# Changes to an antibody Fv against a PemK/MazF family toxin

The target was a type II toxin-antitoxin system PemK/MazF family toxin.

Target sequence: MPTFKAGDIVRVPFPYTDRNTRQHRPALVVSDGAIGDNGDLLWVLMITSAENKRWAGDVSIPLHEEAGLPVASVIRPVKVATIEVLHADRLGQVTPAILENVRREIRTVLKK

Starting Fv, numbered sequentially along its heavy (H:) and light (L:) chains: VH: QITLKESGPTLVKPTQTLTLTCSFSGFSLSTIGLGVGWIRQPPGKALEWLALILRDNSKIHTTSLKTRLTISKDTSKNQVVLTMTNMDPVDTATYYCARAVRDEEKEDITLDIWGQGTTVTVSS VL: ELVLTQPPSVSAAPGQKVTISCSGSSSKDFIDPVSWYQQLPGTAPKLLIYDDSKRASGIPDRFSGSKSGTSATLGITGLQTGDEADYYCGTARLLFGYGVFGGGTELTVL

Here is the predicted structure of the unmutated complex.
């Protein structure tokens, strides 16, 4: 049984809210490991190419290769999904500093 | 009109390094979401993905050949260069360059315009 | 290690419909976007379909793409002798650093 923690980068079938479709993409685990009544869920944030138009609150991943990503990428905290643990594959992880930056952005979205 | 053209040697000896240049017109690698990919096709066989470079210098190399491949661009010259080291007769193929277009949402790559290809034979 | 599997050949008469399949090595979740390419004899490939079902510029609507469950499908209706070619499915995922083509399908128009 794979285990995950906050800060892990995973490959998941990420749902798209505006198109009701799913595509594999990298995502950042932000839950404290697996959650839910059966410990079978993750909360994840979308990761996208740094070349895309930036949204407010995007967090850059410096040293993307060390994080397990092949290209310069950003974390998009406003794009959150609930994913089943069984559908996630580990790719790498971000630094604690990046995770804290992401947490700060999440707190901003949750509190004005 | 968008065009791409491959150039380089047509005959290479085993162990030599192959350098291929893709010269293109009608688009620029200064445009977000555009790039150039390299694909090869051995005689009578399927297409094989080799490498890709995008505007932001993001790169893909096919895993089995990664240590042998280098891809680079010169945006001002509208050129992309592929270098493949330690050539072997099994590398005999037609080599294509193609314009790569990244989908903004899904971020998959599509090869929408292809060059005519250049045939490279690896033989002593 | 994604592998895309296509039948080696298909054939049909002029005016008929043919379908060409493309299956991912994982039969459970083949959700990645698929493109289709046509390669006429002696020529470079040409893009037909991208993002599973969108036609490239200038491609007639008798070419169609779809995807469901474990496979993608290229459909060609009103088959013409000029459609004799090799057809390749492919996917390239920048965010995962790979690209792959299927083995190709030879279409013969009888």

All structures and binding outcomes described here were predicted rather than measured.

## H:p.Ile32His

Were the binder to take on H:p.Ile32His, the predicted result would be essentially unchanged binding. In CDR-H1, H:Ile32 rested against target Glu51. Histidine kept that contact and added a hydrogen bond to the same residue, perhaps gaining little because polar groups must give up bonds to water in order to pair. The starting design remained the current lead.

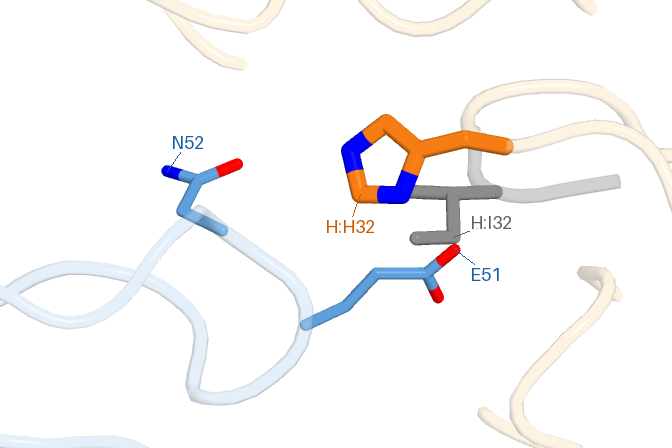
H:p.Ile32His with target Glu51 and Asn52, showing the old side chain in gray, the new one in orange and target residues in blue. In every panel, a dashed line is a polar contact in that particular model; the discussion ignores those that don't recur across predictions.

## L:p.Asp32Tyr/L:p.Leu94Asp

When L:p.Asp32Tyr/L:p.Leu94Asp was put into the binder, predicted affinity fell sharply. L:Asp32 in CDR-L1 had hydrogen-bonded to target His24, while L:Leu94 in CDR-L3 had lain against target Val71. The mutant could not be placed reliably on the target, so its contacts were unknown. A carboxylate is generally a poor partner for valine, but either change could have been responsible, and neither was kept.

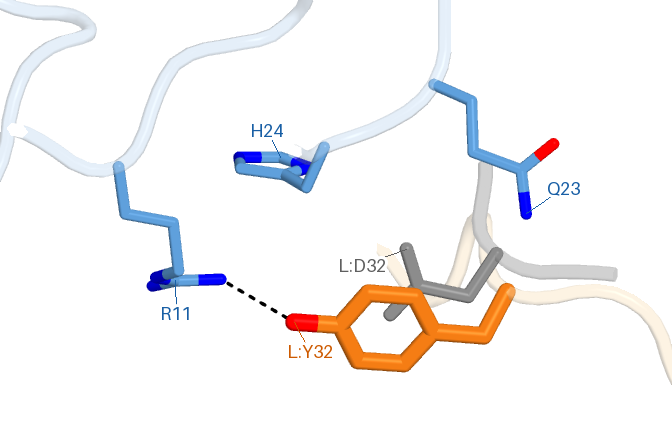
L:p.Asp32Tyr with target Arg11, Gln23 and His24.

## H:p.Ile32Pro/L:p.Phe96Tyr

In silico, the affinity of the H:p.Ile32Pro/L:p.Phe96Tyr mutant declined steeply relative to the current lead. L:Phe96 in CDR-L3 sat against target Arg11, His24, Arg25, Pro26 and Leu91. Tyrosine added hydrogen bonds to the backbone of His24 and Arg25 but lost Leu91, and proline in CDR-H1 only grazed target Glu51.

New contacts elsewhere, including a salt bridge from L:Lys28 to target Asp89, did not compensate. The hydroxyl may have shifted the ring, or proline may have distorted its loop. The pair was discarded.

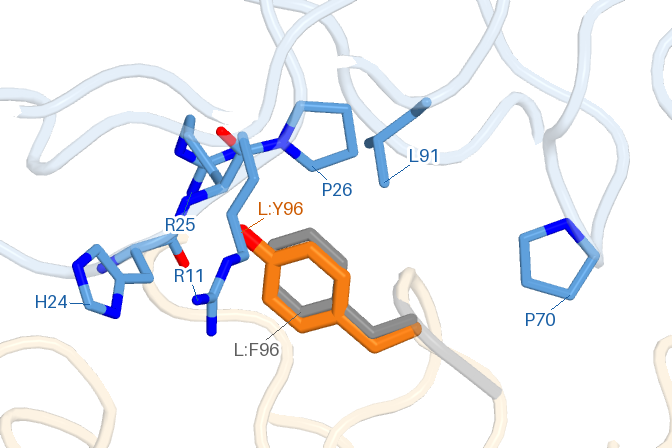
L:p.Phe96Tyr with target Arg11, His24, Arg25, Pro26 and Leu91.

## L:p.Leu95Ile

Were the binder to carry L:p.Leu95Ile, a loss of binding would be expected. L:Leu95 in CDR-L3 touched target Arg25, Pro26 and Ser49, whereas isoleucine reached only Pro26. The two side chains are equal in size, so the likely cause was shape: isoleucine branches closer to the backbone. A new contact between H:Glu104 and target Asn52 did not make up the difference, and leucine stayed.

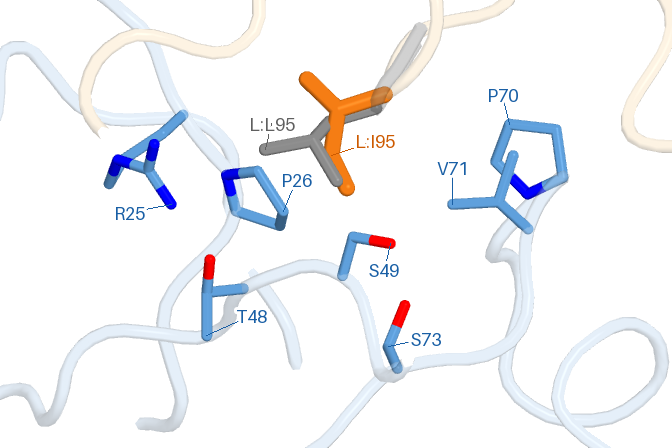
L:p.Leu95Ile with target residues including Arg25, Pro26 and Ser49.

## L:p.Ile31Asp

When L:p.Ile31Asp was introduced, predicted affinity for the target rose. L:Ile31 in CDR-L1 had lain across target Pro13, Arg22, Gln23 and His24. Aspartate kept only Gln23 and His24, but hydrogen-bonded to both the side chain and the backbone of His24.

Nearby, L:Asp32 lost its own bond to that histidine and L:Asp29 came into contact with it, while H:Lys106 reached target Tyr16. This polar stretch of strand apparently suited a hydrogen-bond acceptor better than a broader nonpolar contact. The mutant became the current lead.

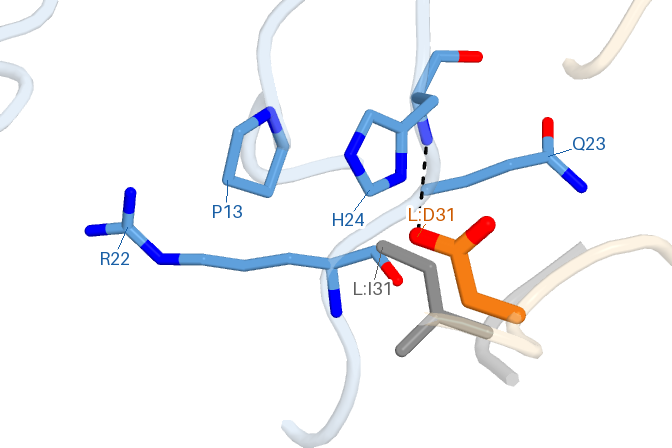
L:p.Ile31Asp with target Pro13, Arg22, Gln23 and His24.

## H:p.Glu107Asp

The computed affinity of the H:p.Glu107Asp mutant was on par with the current lead. At this CDR-H3 position, the shorter acid preserved the salt bridge to target Arg25 and the hydrogen bonds to Thr48 and Asn52. It lost the bond to the backbone of target Ser49, and L:Leu95 slipped off Arg25. The retained carboxylate contacts seemed sufficient, but the change was not adopted at this step.

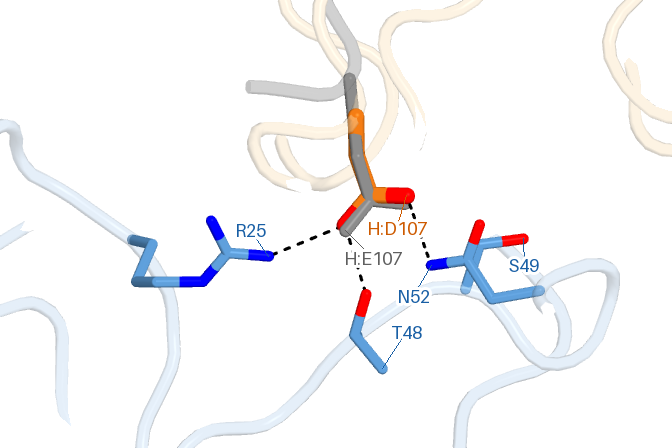
H:p.Glu107Asp with target Arg25, Thr48, Ser49 and Asn52.

## H:p.Lys106Tyr/L:p.Phe96Ile

Were the binder to take on H:p.Lys106Tyr/L:p.Phe96Ile, the modelled result would be a large loss of binding. In CDR-H3, tyrosine kept the lysine's contact with target Tyr16 but left Gln23, instead touching Arg19 and hydrogen-bonding to Asp18. L:Ile96 retained target Arg11 and Arg25 but lost His24 and Pro26, and L:Asp31 gave up part of its hold on His24.

Both changes thus withdrew contacts from the target's Gln23 to Pro26 strand, a plausible cause that could not be assigned to either alone. Neither was carried forward.

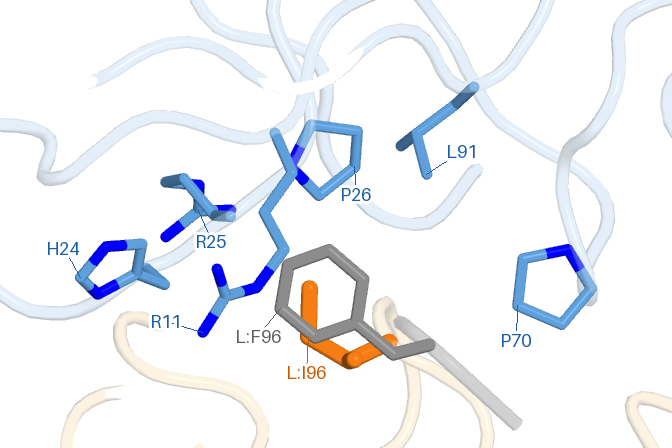
L:p.Phe96Ile with target Arg11, His24, Arg25 and Pro26.

## L:p.Asp32Tyr/L:p.Phe96Leu

When L:p.Asp32Tyr/L:p.Phe96Leu went into the binder, predicted affinity dropped markedly. L:Asp32 had no persistent target contact in the current lead, and tyrosine there reached target Gln23 and bonded to the backbone of His24. L:Leu96, however, touched only target Arg11, giving up the ring's contacts with His24, Arg25 and Pro26. H:Lys106 also parted from Gln23.

Leucine may have been unable to cover this surface as a flat ring did, although the tyrosine could also have contributed. The current lead stood.

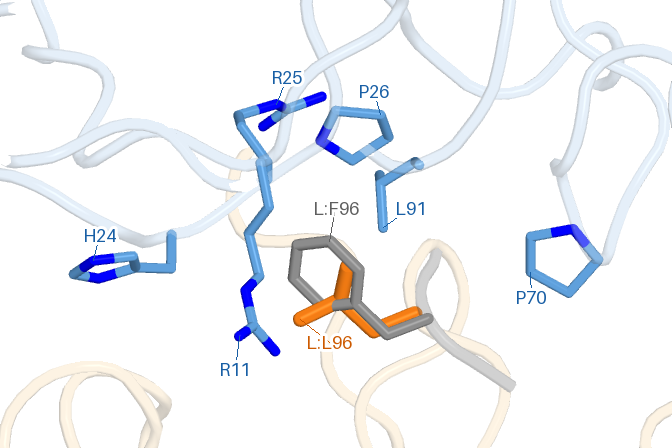
L:p.Phe96Leu with target Arg11, His24, Arg25 and Pro26.

## H:p.Arg102Leu

In silico, the H:p.Arg102Leu mutant's affinity improved over the current lead. H:Arg102 in CDR-H3 had hydrogen-bonded to target Asn52. Leucine instead settled against target Glu51, as did H:Leu54, while some contacts lapsed, including that of H:Ile32 with Glu51.

Arginine had made no salt bridge with this glutamate, so its charge may have cost more to remove from water than its hydrogen bond repaid. Leucine, by contrast, can lie along the nonpolar stem of a glutamate. This mutant became the current lead.

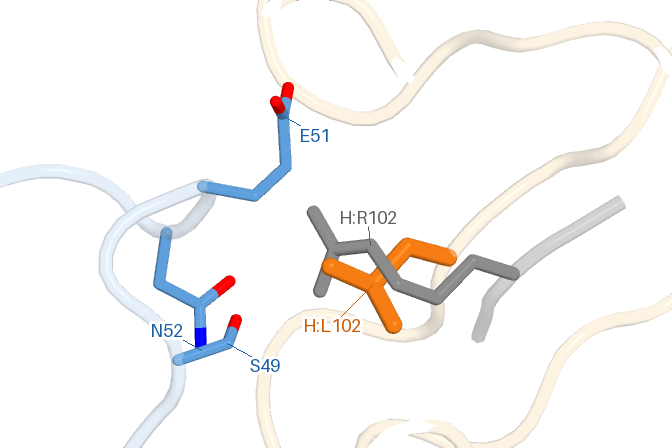
H:p.Arg102Leu with target Ser49, Glu51 and Asn52.

## H:p.Lys106Val/L:p.Gly97Arg

Were the binder to acquire H:p.Lys106Val/L:p.Gly97Arg, much weaker binding would be predicted. Valine kept target Tyr16 but did not reach Gln23. In CDR-L3, glycine had scarcely met target Pro70, whereas arginine pressed against it and bonded to its backbone. Elsewhere, H:Ser58 lost target Val71, and target Arg19 gained a salt bridge to L:Asp51 but also a like-charged neighbour in L:Lys54.

Losing either the lysine's reach or the glycine's conformational freedom could have explained the result. The pair was set aside.

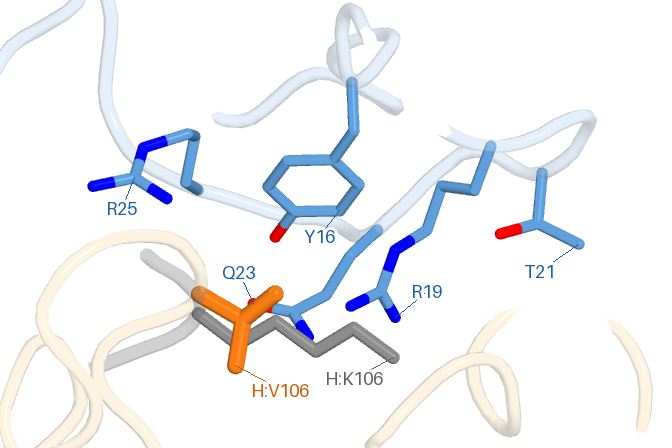
H:p.Lys106Val with target Tyr16, Arg19, Thr21, Gln23 and Arg25.

## L:p.Leu94Glu

When L:p.Leu94Glu was put into the binder, computed affinity fell steeply. Glutamate still touched target Val71 and added a hydrogen bond to target Ser49. However, H:Glu107 lost its bond to the Ser49 side chain, and H:Lys106 left target Tyr16.

The new bond therefore seemed merely to displace an existing one, at the price of setting a charge against a nonpolar side chain. That reading also fitted the earlier mutant containing L:Asp94. Leucine was retained.

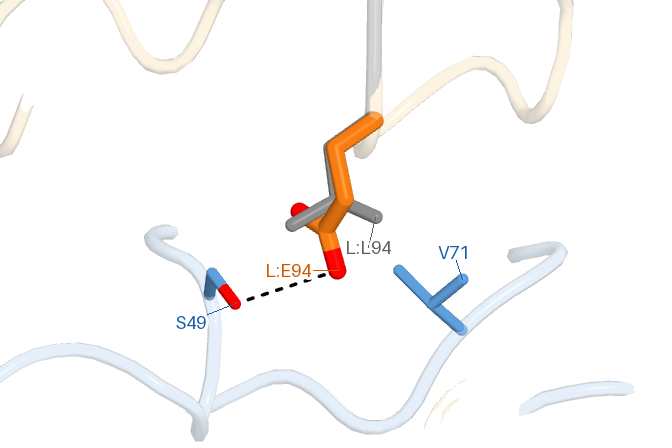
L:p.Leu94Glu with target Ser49 and Val71.

## L:p.Arg93Tyr

The modelled affinity of the L:p.Arg93Tyr mutant declined greatly relative to the current lead. Both residues at this CDR-L3 position touched target Gln23 and bonded to the backbone of His24, so their own contacts did not explain the difference.

The effect may have been indirect. H:Lys106 stopped packing against target Tyr16 and Gln23, although its backbone gained a bond to Gln23 and other contacts formed elsewhere. The change was not kept.

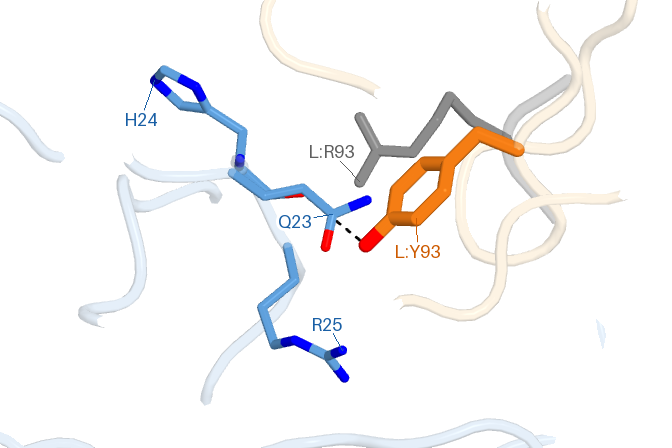
L:p.Arg93Tyr with target Gln23, His24 and Arg25.

## H:p.Asp56Ala/H:p.Glu107Asp

Were the binder to take on H:p.Asp56Ala/H:p.Glu107Asp, the predicted result would be an improvement in binding. H:Asp56 in CDR-H2 had held a negative charge close to target Glu51. Alanine removed it while keeping a backbone hydrogen bond. Glu51 gained bonds to the backbones of H:Asn57 and H:Ser58 and to the serine hydroxyl, but lost its salt bridge to H:Arg55 and its bond to H:Gly33.

H:Asp107 kept most of the glutamate's interactions, including the salt bridge to target Arg25. Since that change alone had been neutral, relief of repulsion was the likelier explanation, though the earlier comparison involved a different lead. Both changes entered the current lead.

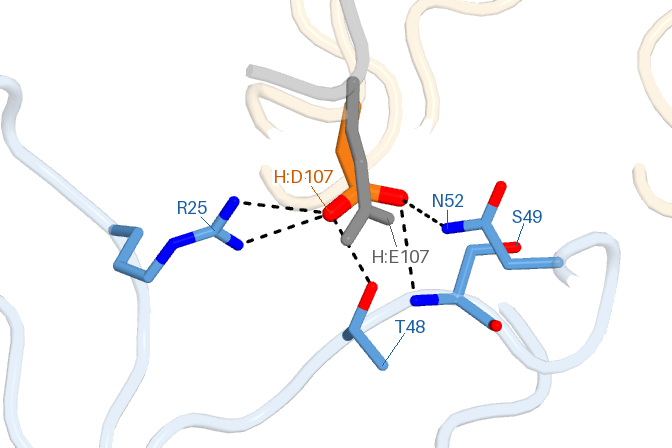
H:p.Glu107Asp in the paired mutant, with target Arg25, Thr48, Ser49 and Asn52.

## L:p.Lys28Glu

When L:p.Lys28Glu was introduced, predicted affinity held about level. Neither lysine nor glutamate made a lasting target contact from this CDR-L1 position, which probably explained why reversing the charge mattered so little. The current lead was unchanged.

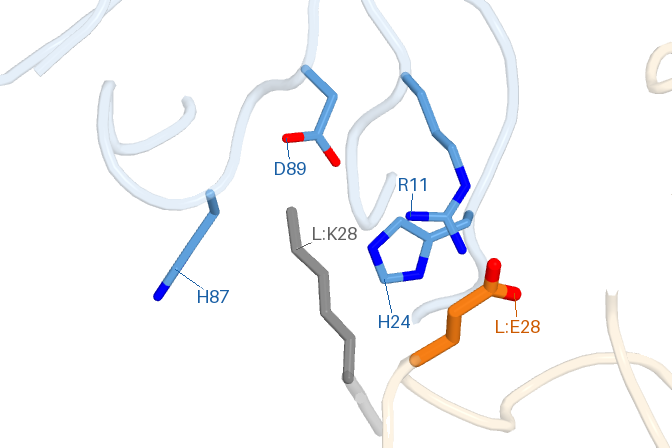
L:p.Lys28Glu with target Arg11, His24, His87 and Asp89.

## The resulting design and the target's preferences

The best design combined H:p.Asp56Ala/H:p.Arg102Leu/H:p.Glu107Asp/L:p.Ile31Asp. It was predicted to bind far better than the starting Fv, and its interface was modelled with confidence.

Final sequence: VH: QITLKESGPTLVKPTQTLTLTCSFSGFSLSTIGLGVGWIRQPPGKALEWLALILRANSKIHTTSLKTRLTISKDTSKNQVVLTMTNMDPVDTATYYCARAVLDEEKDDITLDIWGQGTTVTVSS VL: ELVLTQPPSVSAAPGQKVTISCSGSSSKDFDDPVSWYQQLPGTAPKLLIYDDSKRASGIPDRFSGSKSGTSATLGITGLQTGDEADYYCGTARLLFGYGVFGGGTELTVL

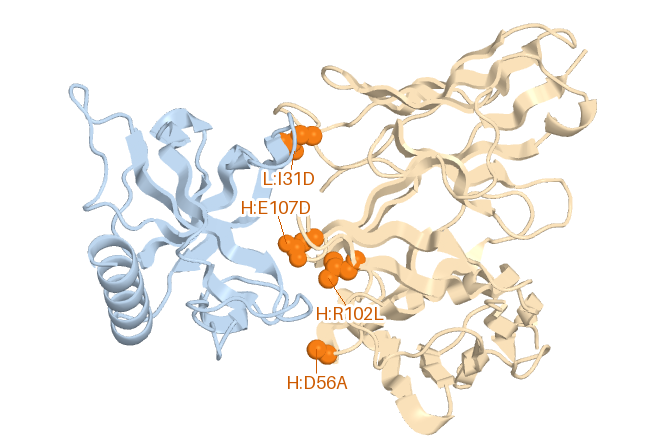
The whole final complex, with the target in pale blue, the binder in pale orange and side chains that differ from the start as orange spheres.

Along the target's Gln23 to Pro26 strand, the predictions favored a small hydrogen-bond acceptor, L:Asp31, at His24, together with L:Arg93 and the particular shape of L:Leu95. They also supported keeping the ring of L:Phe96 and the long side chain of H:Lys106, although these were only ever replaced alongside another change. Target Arg25 paired with either acid at H:107, and target Val71 suited the nonpolar L:Leu94.

Around target Glu51, the predictions favored nonpolar H:Leu102 and, probably, a small neutral residue at H:56, with the CDR-H2 backbone and H:Ser58 supplying hydrogen bonds. They argued against an acid at L:94, tyrosine at L:93 and isoleucine at L:95, and more generally against gaining a hydrogen bond at the expense of established packing.